# Fitting a nanobody to a putative plasmid stabilization toxin

The starting design is a 120-residue nanobody that lies across helices and strands of its target, a putative plasmid stabilization system family toxin from Alphaproteobacteria. All structures and binding outcomes here are computed, and none has been measured.

Target sequence: MRPFVLTRQAETALQEIARWTAETFGPRQARRYGQELIDGCTALADGRALSRPCRRLIDPALPEDLRFARVGRHFIVFIDAPDRITVVDVLHVRADLPRRLAALGDDTP

Starting nanobody: DVQLVESGGGLVQAGGSLRLSCAASGFTFSEPAMYWGRQAPGKGREWVSFISRDGFLLAYASSVKGRFTISRDNAKNTLYLQMNNLKPEDTALYYCAKVRSTSTNPSLSWGQGTQVTVSS

Predicted structure:
Amino acid sequence: MRPFVLTRQAETALQEIARWTAETFGPRQARRYGQELIDGCTALADGRALSRPCRRLIDPALPEDLRFARVGRHFIVFIDAPDRITVVDVLHVRADLPRRLAALGDDTP
Amino acid sequence: DVQLVESGGGLVQAGGSLRLSCAASGFTFSEPAMYWGRQAPGKGREWVSFISRDGFLLAYASSVKGRFTISRDNAKNTLYLQMNNLKPEDTALYYCAKVRSTSTNPSLSWGQGTQVTVSS
Repeated sequence: MRPFVLTRQAETALQEIARWTAETFGPRQARRYGQELIDGCTALADGRALSRPCRRLIDPALPEDLRFARVGRHFIVFIDAPDRITVVDVLHVRADLPRRLAALGDDTP
Repeated sequence: DVQLVESGGGLVQAGGSLRLSCAASGFTFSEPAMYWGRQAPGKGREWVSFISRDGFLLAYASSVKGRFTISRDNAKNTLYLQMNNLKPEDTALYYCAKVRSTSTNPSLSWGQGTQVTVSS
């Protein structure tokens, strides 16, 4: 059973989602939805959830092991490795994926 | 220097309870997410639980969900694992970990571990 690990960007994204959801729908819904996103990360790490390759579907310049999956209203974007997954971002489903994922490459080196 | 020191392990009969503690120093405890992991004899290390930096979000391995509870006290720089209804298969060396805050490729920094032995 593999762990998931969050980058700083992914943790910040989860906090911002929780803040927005709490302001819009209240703190109980923010906790419920945040937990749904975390449960999605756990399922992806365990191989119990489907994901799609970013390279083939979004941008061929992206890493081969970079994948995404929808949970609720967001995409979980992660690197899929044998020993763990690394969640690099959590993006709203209406986000411009090609643009946002190109920016992740700018942060890496 | 970062230190993570686990305690609270021991020998317990099946069905019993233990509370593990992880005392942290050498970093701002409230900044990273924290993890518990374990390693049974002859097996690789497996993750057990996750808690976000502010304690808002929690996750558990399916084998411990409903029996274990992770918590943190950011004022005391301490991470906890409450383990209830312990089973012989929970016998392992238990480690806490923090996310190592490197730029874009985080990893986990692990403590030395505390032994939990569950007799049937």

Numbering runs sequentially along each chain, without an antibody scheme. The binder's CDR2 loop meets the target's helices, CDR3 covers the strands around target V5 and R84, and CDR1 and framework W47 sit near the target's N-terminus. Each mutant is built from, and compared with, the incumbent: the best design so far.

## 1. F56E and P106W

Binder F56 rests against target A18, A30 and R31, and binder P106 against target V5, T7 and T86. What do these replacements do to binding?

Result: They are predicted to impair it greatly. No reliable pose emerges. A charge replacing an aromatic ring, or crowding by tryptophan, could be responsible.

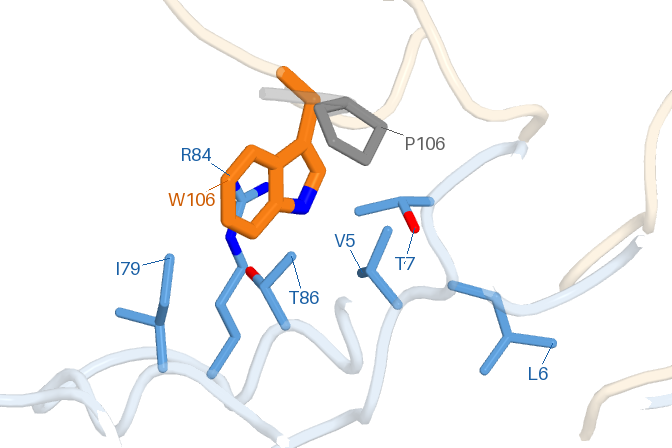
P106W, laid onto the earlier pose near target V5, T7 and T86, with the old side chain gray, the new one orange and target residues blue. Throughout, dashed lines are the polar contacts of just the one model drawn; the description keeps to bonds found in a majority of the models.

## 2. S52G

Binder S52 only grazes target E11. Is glycine positive, negative or null for affinity?

Result: Negative, by prediction. The binder's placement becomes uncertain. So slight a contact explains little, though glycine may loosen CDR2.

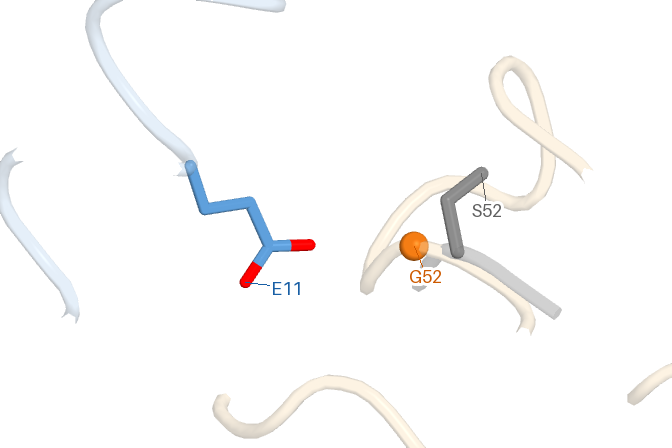
S52G beside target E11.

## 3. Y35P

Binder Y35 hydrogen-bonds to the backbone of target F4. Does proline give a stronger binder, a weaker one or no change?

Result: A weaker predicted binder, with no dependable pose. Proline lacks tyrosine's hydroxyl and may also distort the binder's backbone.

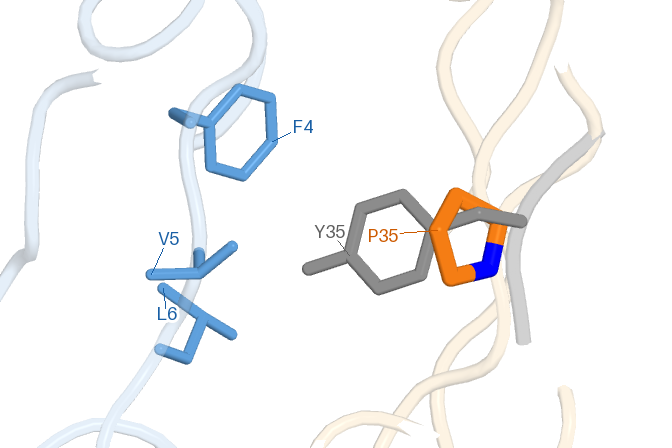
Y35P beside target F4, V5 and L6.

## 4. Y35F and L58S

Binder Y35 bonds to target F4, while binder L58 makes a backbone hydrogen bond with target Q35. How does binding respond?

Result: Computed binding falls sharply, and the pose is unresolved. Losing the tyrosine hydroxyl is a plausible cause, but serine's share cannot be separated.

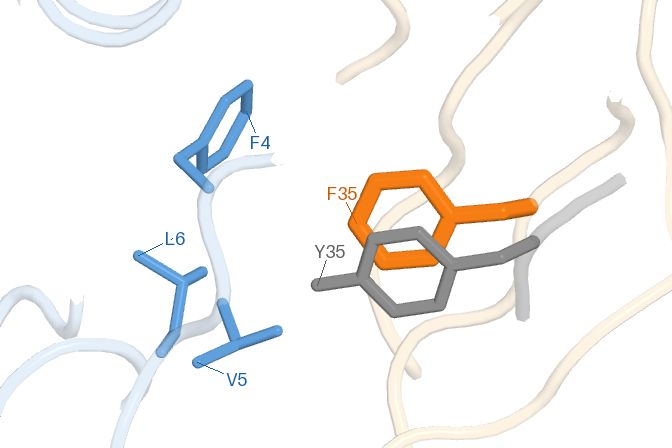
Y35F beside target F4, V5 and L6.

## 5. L108N

Binder L108 leans on target V5. How does asparagine rate for affinity?

Result: Strongly negative in the prediction. No convincing complex forms, probably because a polar amide is a poor partner for valine's methyl groups.

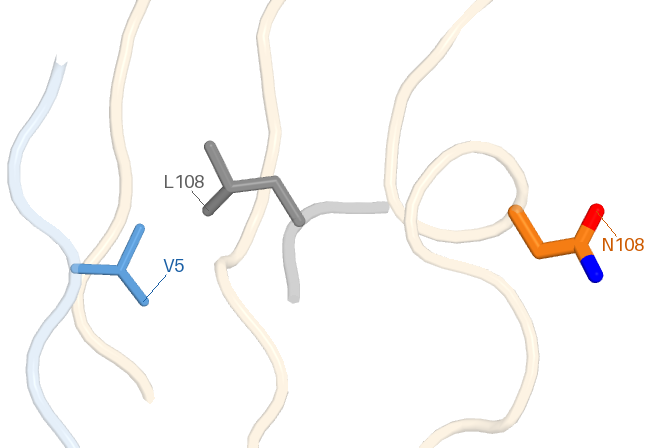
L108N, laid onto the earlier pose beside target V5.

## 6. V99I and T104Q

Binder V99 and T104 brush target L6 and T108, respectively. Stronger, weaker or unchanged?

Result: Weaker, as modelled, with no trustworthy pose. Both side chains grow, but such faint contacts do not explain the loss.

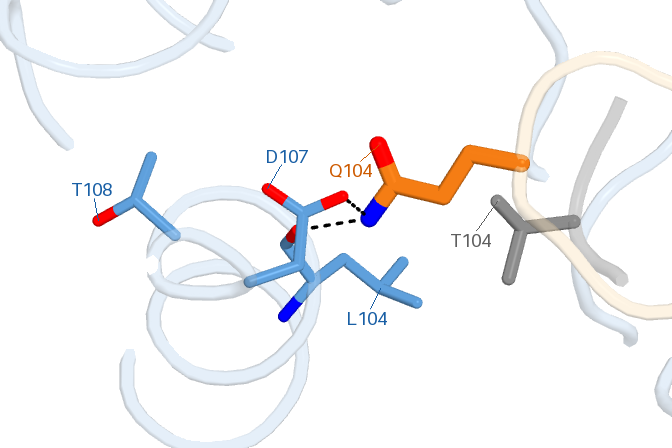
T104Q near target L104, D107 and T108.

## 7. P106A

Binder P106 sits against target V5, T7 and T86 and makes a backbone hydrogen bond with target R84. What does alanine do to binding?

Result: It is predicted to improve it, and this mutant becomes the incumbent. Alanine keeps all those contacts except T86. Binder A33 and R53 gain hydrogen bonds to target E11 and Q15, respectively, while binder N105 loses its bond to target R84. Removing the rigid ring may let the binder settle more comfortably.

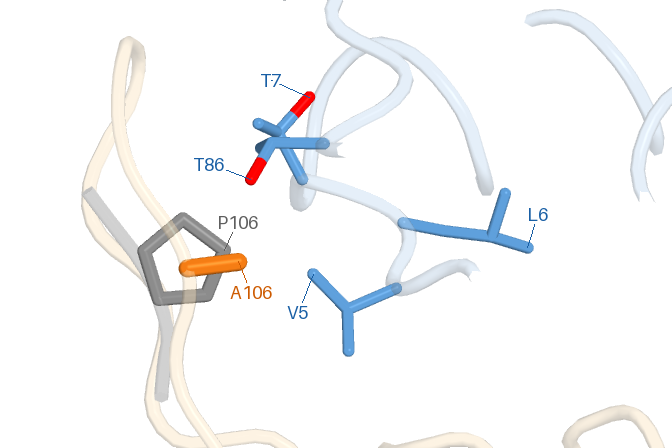
P106A beside target V5, T7 and T86.

## 8. R53Y and V99K

Binder R53 forms a salt bridge with target E11 and a hydrogen bond with target Q15. Binder V99 skims target L6 and E11. Is the pair positive, negative or null?

Result: Strongly negative for predicted affinity, leaving the pose uncertain. Tyrosine cannot supply the salt bridge, and lysine may fit poorly in valine's place. Either could contribute.

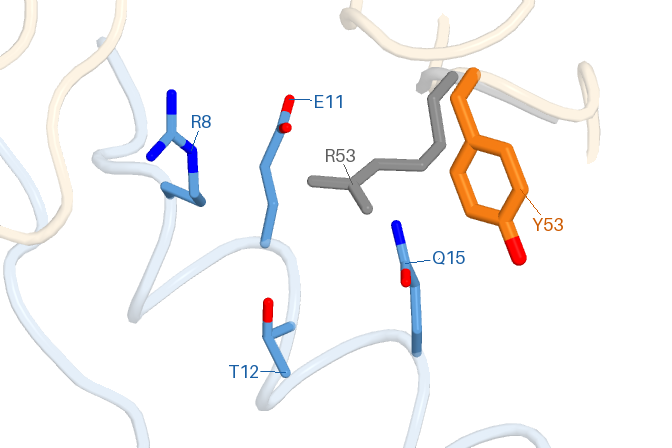
R53Y near target R8, E11, T12 and Q15.

## 9. A106L

Binder A106 touches target V5 and T7 and has a backbone bond with target R84. Does leucine make a stronger binder, a weaker one or neither?

Result: A much weaker predicted binder, without a settled pose. Leucine's branched shape may fit badly against these strands.

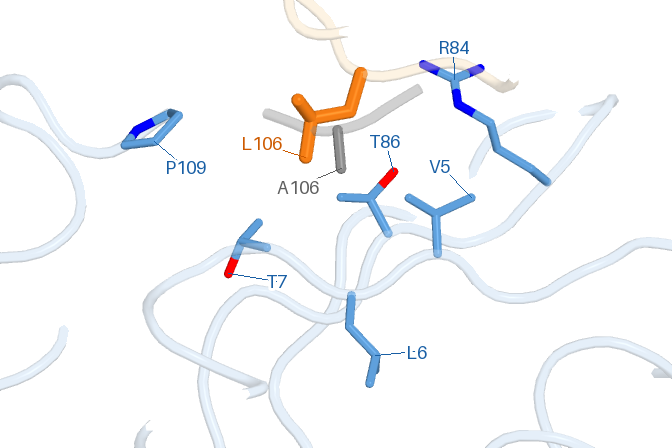
A106L near target V5, T7, R84 and T86.

## 10. T104D

In the incumbent, binder T104 rests on target L104. How does aspartate affect binding?

Result: It impairs modelled binding. Aspartate only grazes target T7, T86 and V88, and binder A106 loses contact with target T7. A charge probably suits this nonpolar spot poorly.

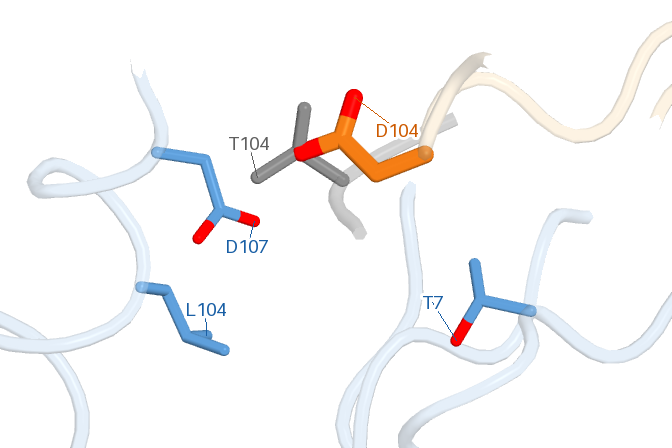
T104D near target T7, L104 and D107.

## 11. T104L

Binder T104 again starts against target L104. How does leucine rate for affinity?

Result: Positive, by prediction, and the replacement is carried forward. The new leucine packs against target V88 and L104, and binder D54 gains a hydrogen bond to target Q15. A better hydrophobic match is the likely reason.

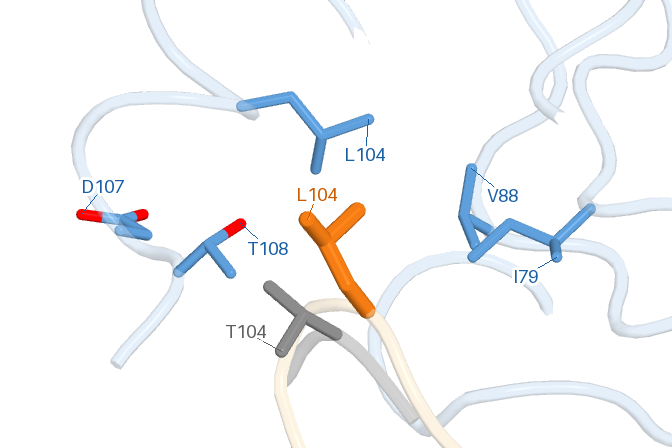
T104L near target I79, V88 and L104.

## 12. Y35W

Binder Y35 still bonds to the backbone of target F4. Is the tryptophan mutant stronger, weaker or unchanged?

Result: Far weaker, as computed, with no reliable placement. The larger ring probably cannot reproduce tyrosine's hydrogen-bond geometry.

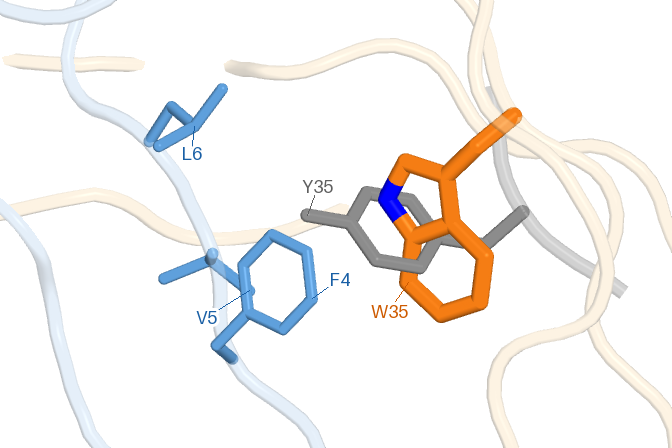
Y35W beside target F4, V5 and L6.

## 13. F50M and L57M

Binder F50 contacts target F4, L6 and I38, and binder L57 contacts target L14, G34 and I38. What do methionines do to binding?

Result: They are expected to impair it. Binder M57 keeps leucine's partners, but M50 loses target I38. Binder F56 loses its backbone bond to target R31, and binder A106 its contact with target T7, although binder R53 and D54 gain contacts with target T12 and Q15. Flexible methionines may support the interface less firmly, but neither can be singled out.

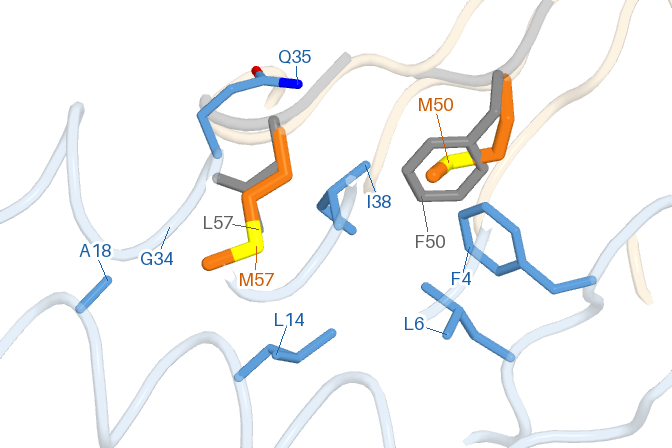
F50M and L57M among target F4, L6, L14, G34 and I38.

## 14. S103K and A106Y

Binder S103 lightly touches target T7 and D107, while binder A106 lies against target V5 and T7. Positive, negative or null?

Result: About null for predicted affinity, so the incumbent stays. Lysine finds no stable partner. Tyrosine lies on target T7 and T86 and keeps the backbone bond to target R84, while binder S101 loses target T7 and R8. Size alone therefore seems not to govern position 106, though the replacements could offset each other.

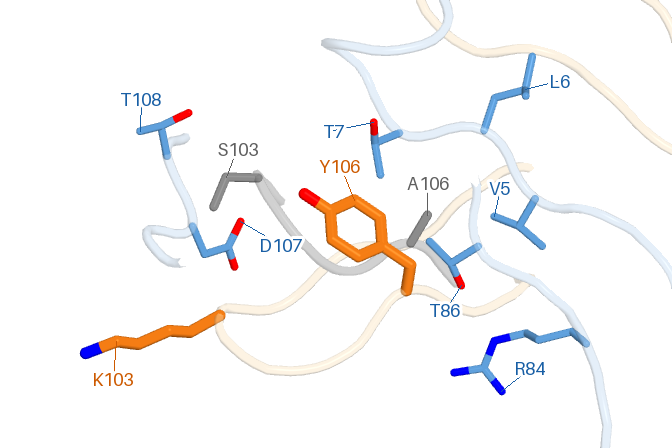
S103K and A106Y near target T7, R84, T86 and D107.

## 15. L58T and S103K

Binder L58 has a backbone bond with target Q35, and binder S103 skims target T7 and D107. Stronger binder, weaker binder or no change?

Result: A stronger predicted binder, and both replacements join the incumbent. Threonine keeps the backbone bond, while lysine lies along target L104 and forms a salt bridge with target D107. That charge pairing may help, but neither replacement is tested alone.

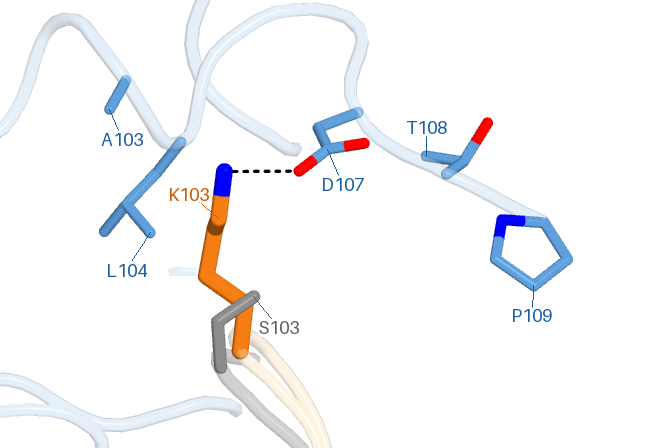
S103K near target A103, L104 and D107.

## 16. L57H

Binder L57 nestles against target G34 and I38. What does histidine do to binding?

Result: It severely impairs predicted binding, and no clear pose remains. A polar ring probably fits this nonpolar helix face poorly.

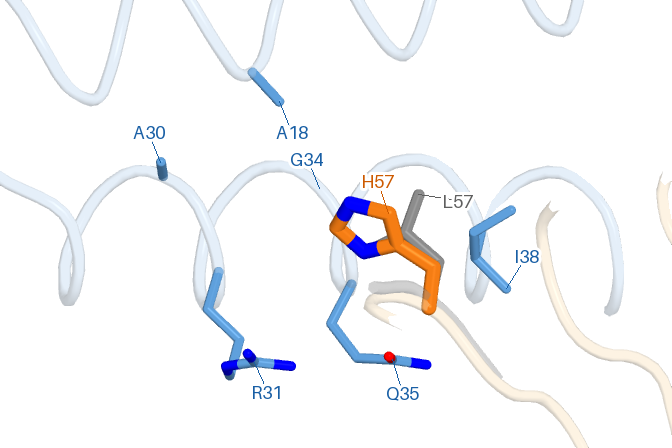
L57H, laid onto the earlier pose near target G34, Q35 and I38.

## 17. A59L

Binder A59 touches target F4. Is leucine positive, negative or null for affinity?

Result: Roughly null, as computed, and the incumbent stands. Leucine instead meets target G34, Q35 and I38. Binder Y35 switches its hydrogen bond from target F4 to E11, while binder W47 and F50 lose target P3 and F4, respectively. The binder appears to shift, with gains balancing losses.

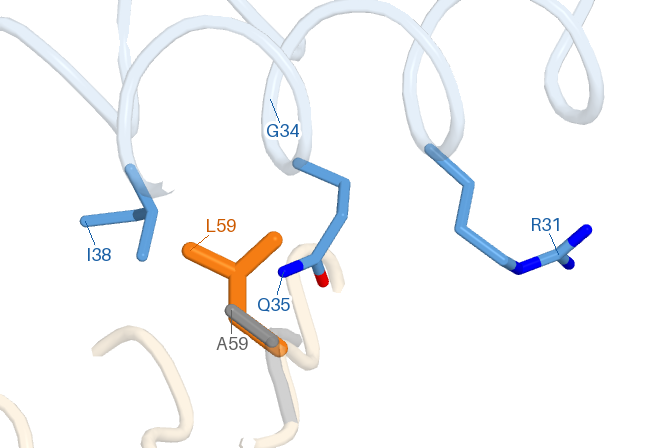
A59L near target G34, Q35 and I38, with the old binder laid onto the new pose.

## 18. L108I

Binder L108 rests on target V5. Does its isomer bind more strongly, more weakly or the same?

Result: More weakly, by prediction. Isoleucine contacts target R84 instead, and binder A106 loses target V5 and T7. Branching nearer the backbone may displace the loop.

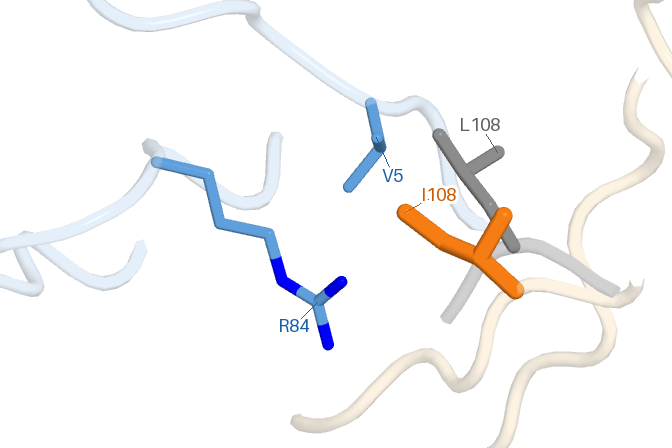
L108I near target V5 and R84.

## The best design

Mutant 15 ranks highest. It carries L58T, S103K, T104L and P106A, and its predicted binding is far better than the starting design's, with a confidently modelled interface.

Final sequence: DVQLVESGGGLVQAGGSLRLSCAASGFTFSEPAMYWGRQAPGKGREWVSFISRDGFLTAYASSVKGRFTISRDNAKNTLYLQMNNLKPEDTALYYCAKVRSTKLNASLSWGQGTQVTVSS

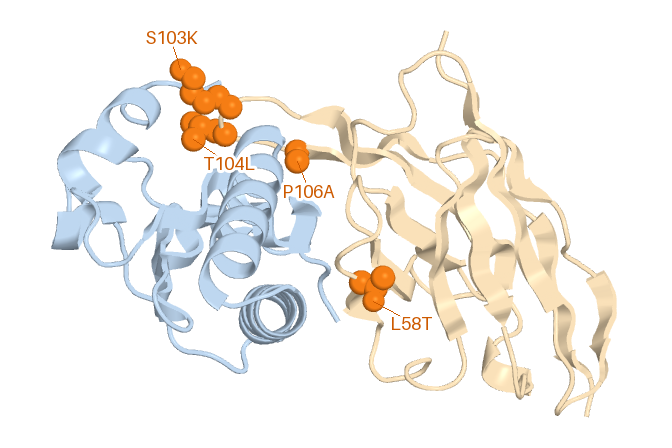
The final complex, with the target pale blue, the binder pale orange and side chains that differ from the start as orange spheres.

## What this target wants

Against the target's helices and first strand, the predictions favor a nonpolar surface of binder F50, F56 and L57, though only position 57 is varied alone. They also favor binder Y35 for its hydrogen bond and, on evidence from a paired change, a positive R53 opposite target E11.

In CDR3, they favor alanine at 106, leucine at 104 against target L104, and leucine at 108 against target V5. Binder K103, facing target D107, is favored together with T58 in CDR2.

The predictions argue against polar replacements at binder 57 and 108, aspartate at 104, glycine at 52, and proline or tryptophan at 35. Shape appears to matter alongside hydrophobicity, since leucine at 106 and isoleucine at 108 both weaken predicted binding.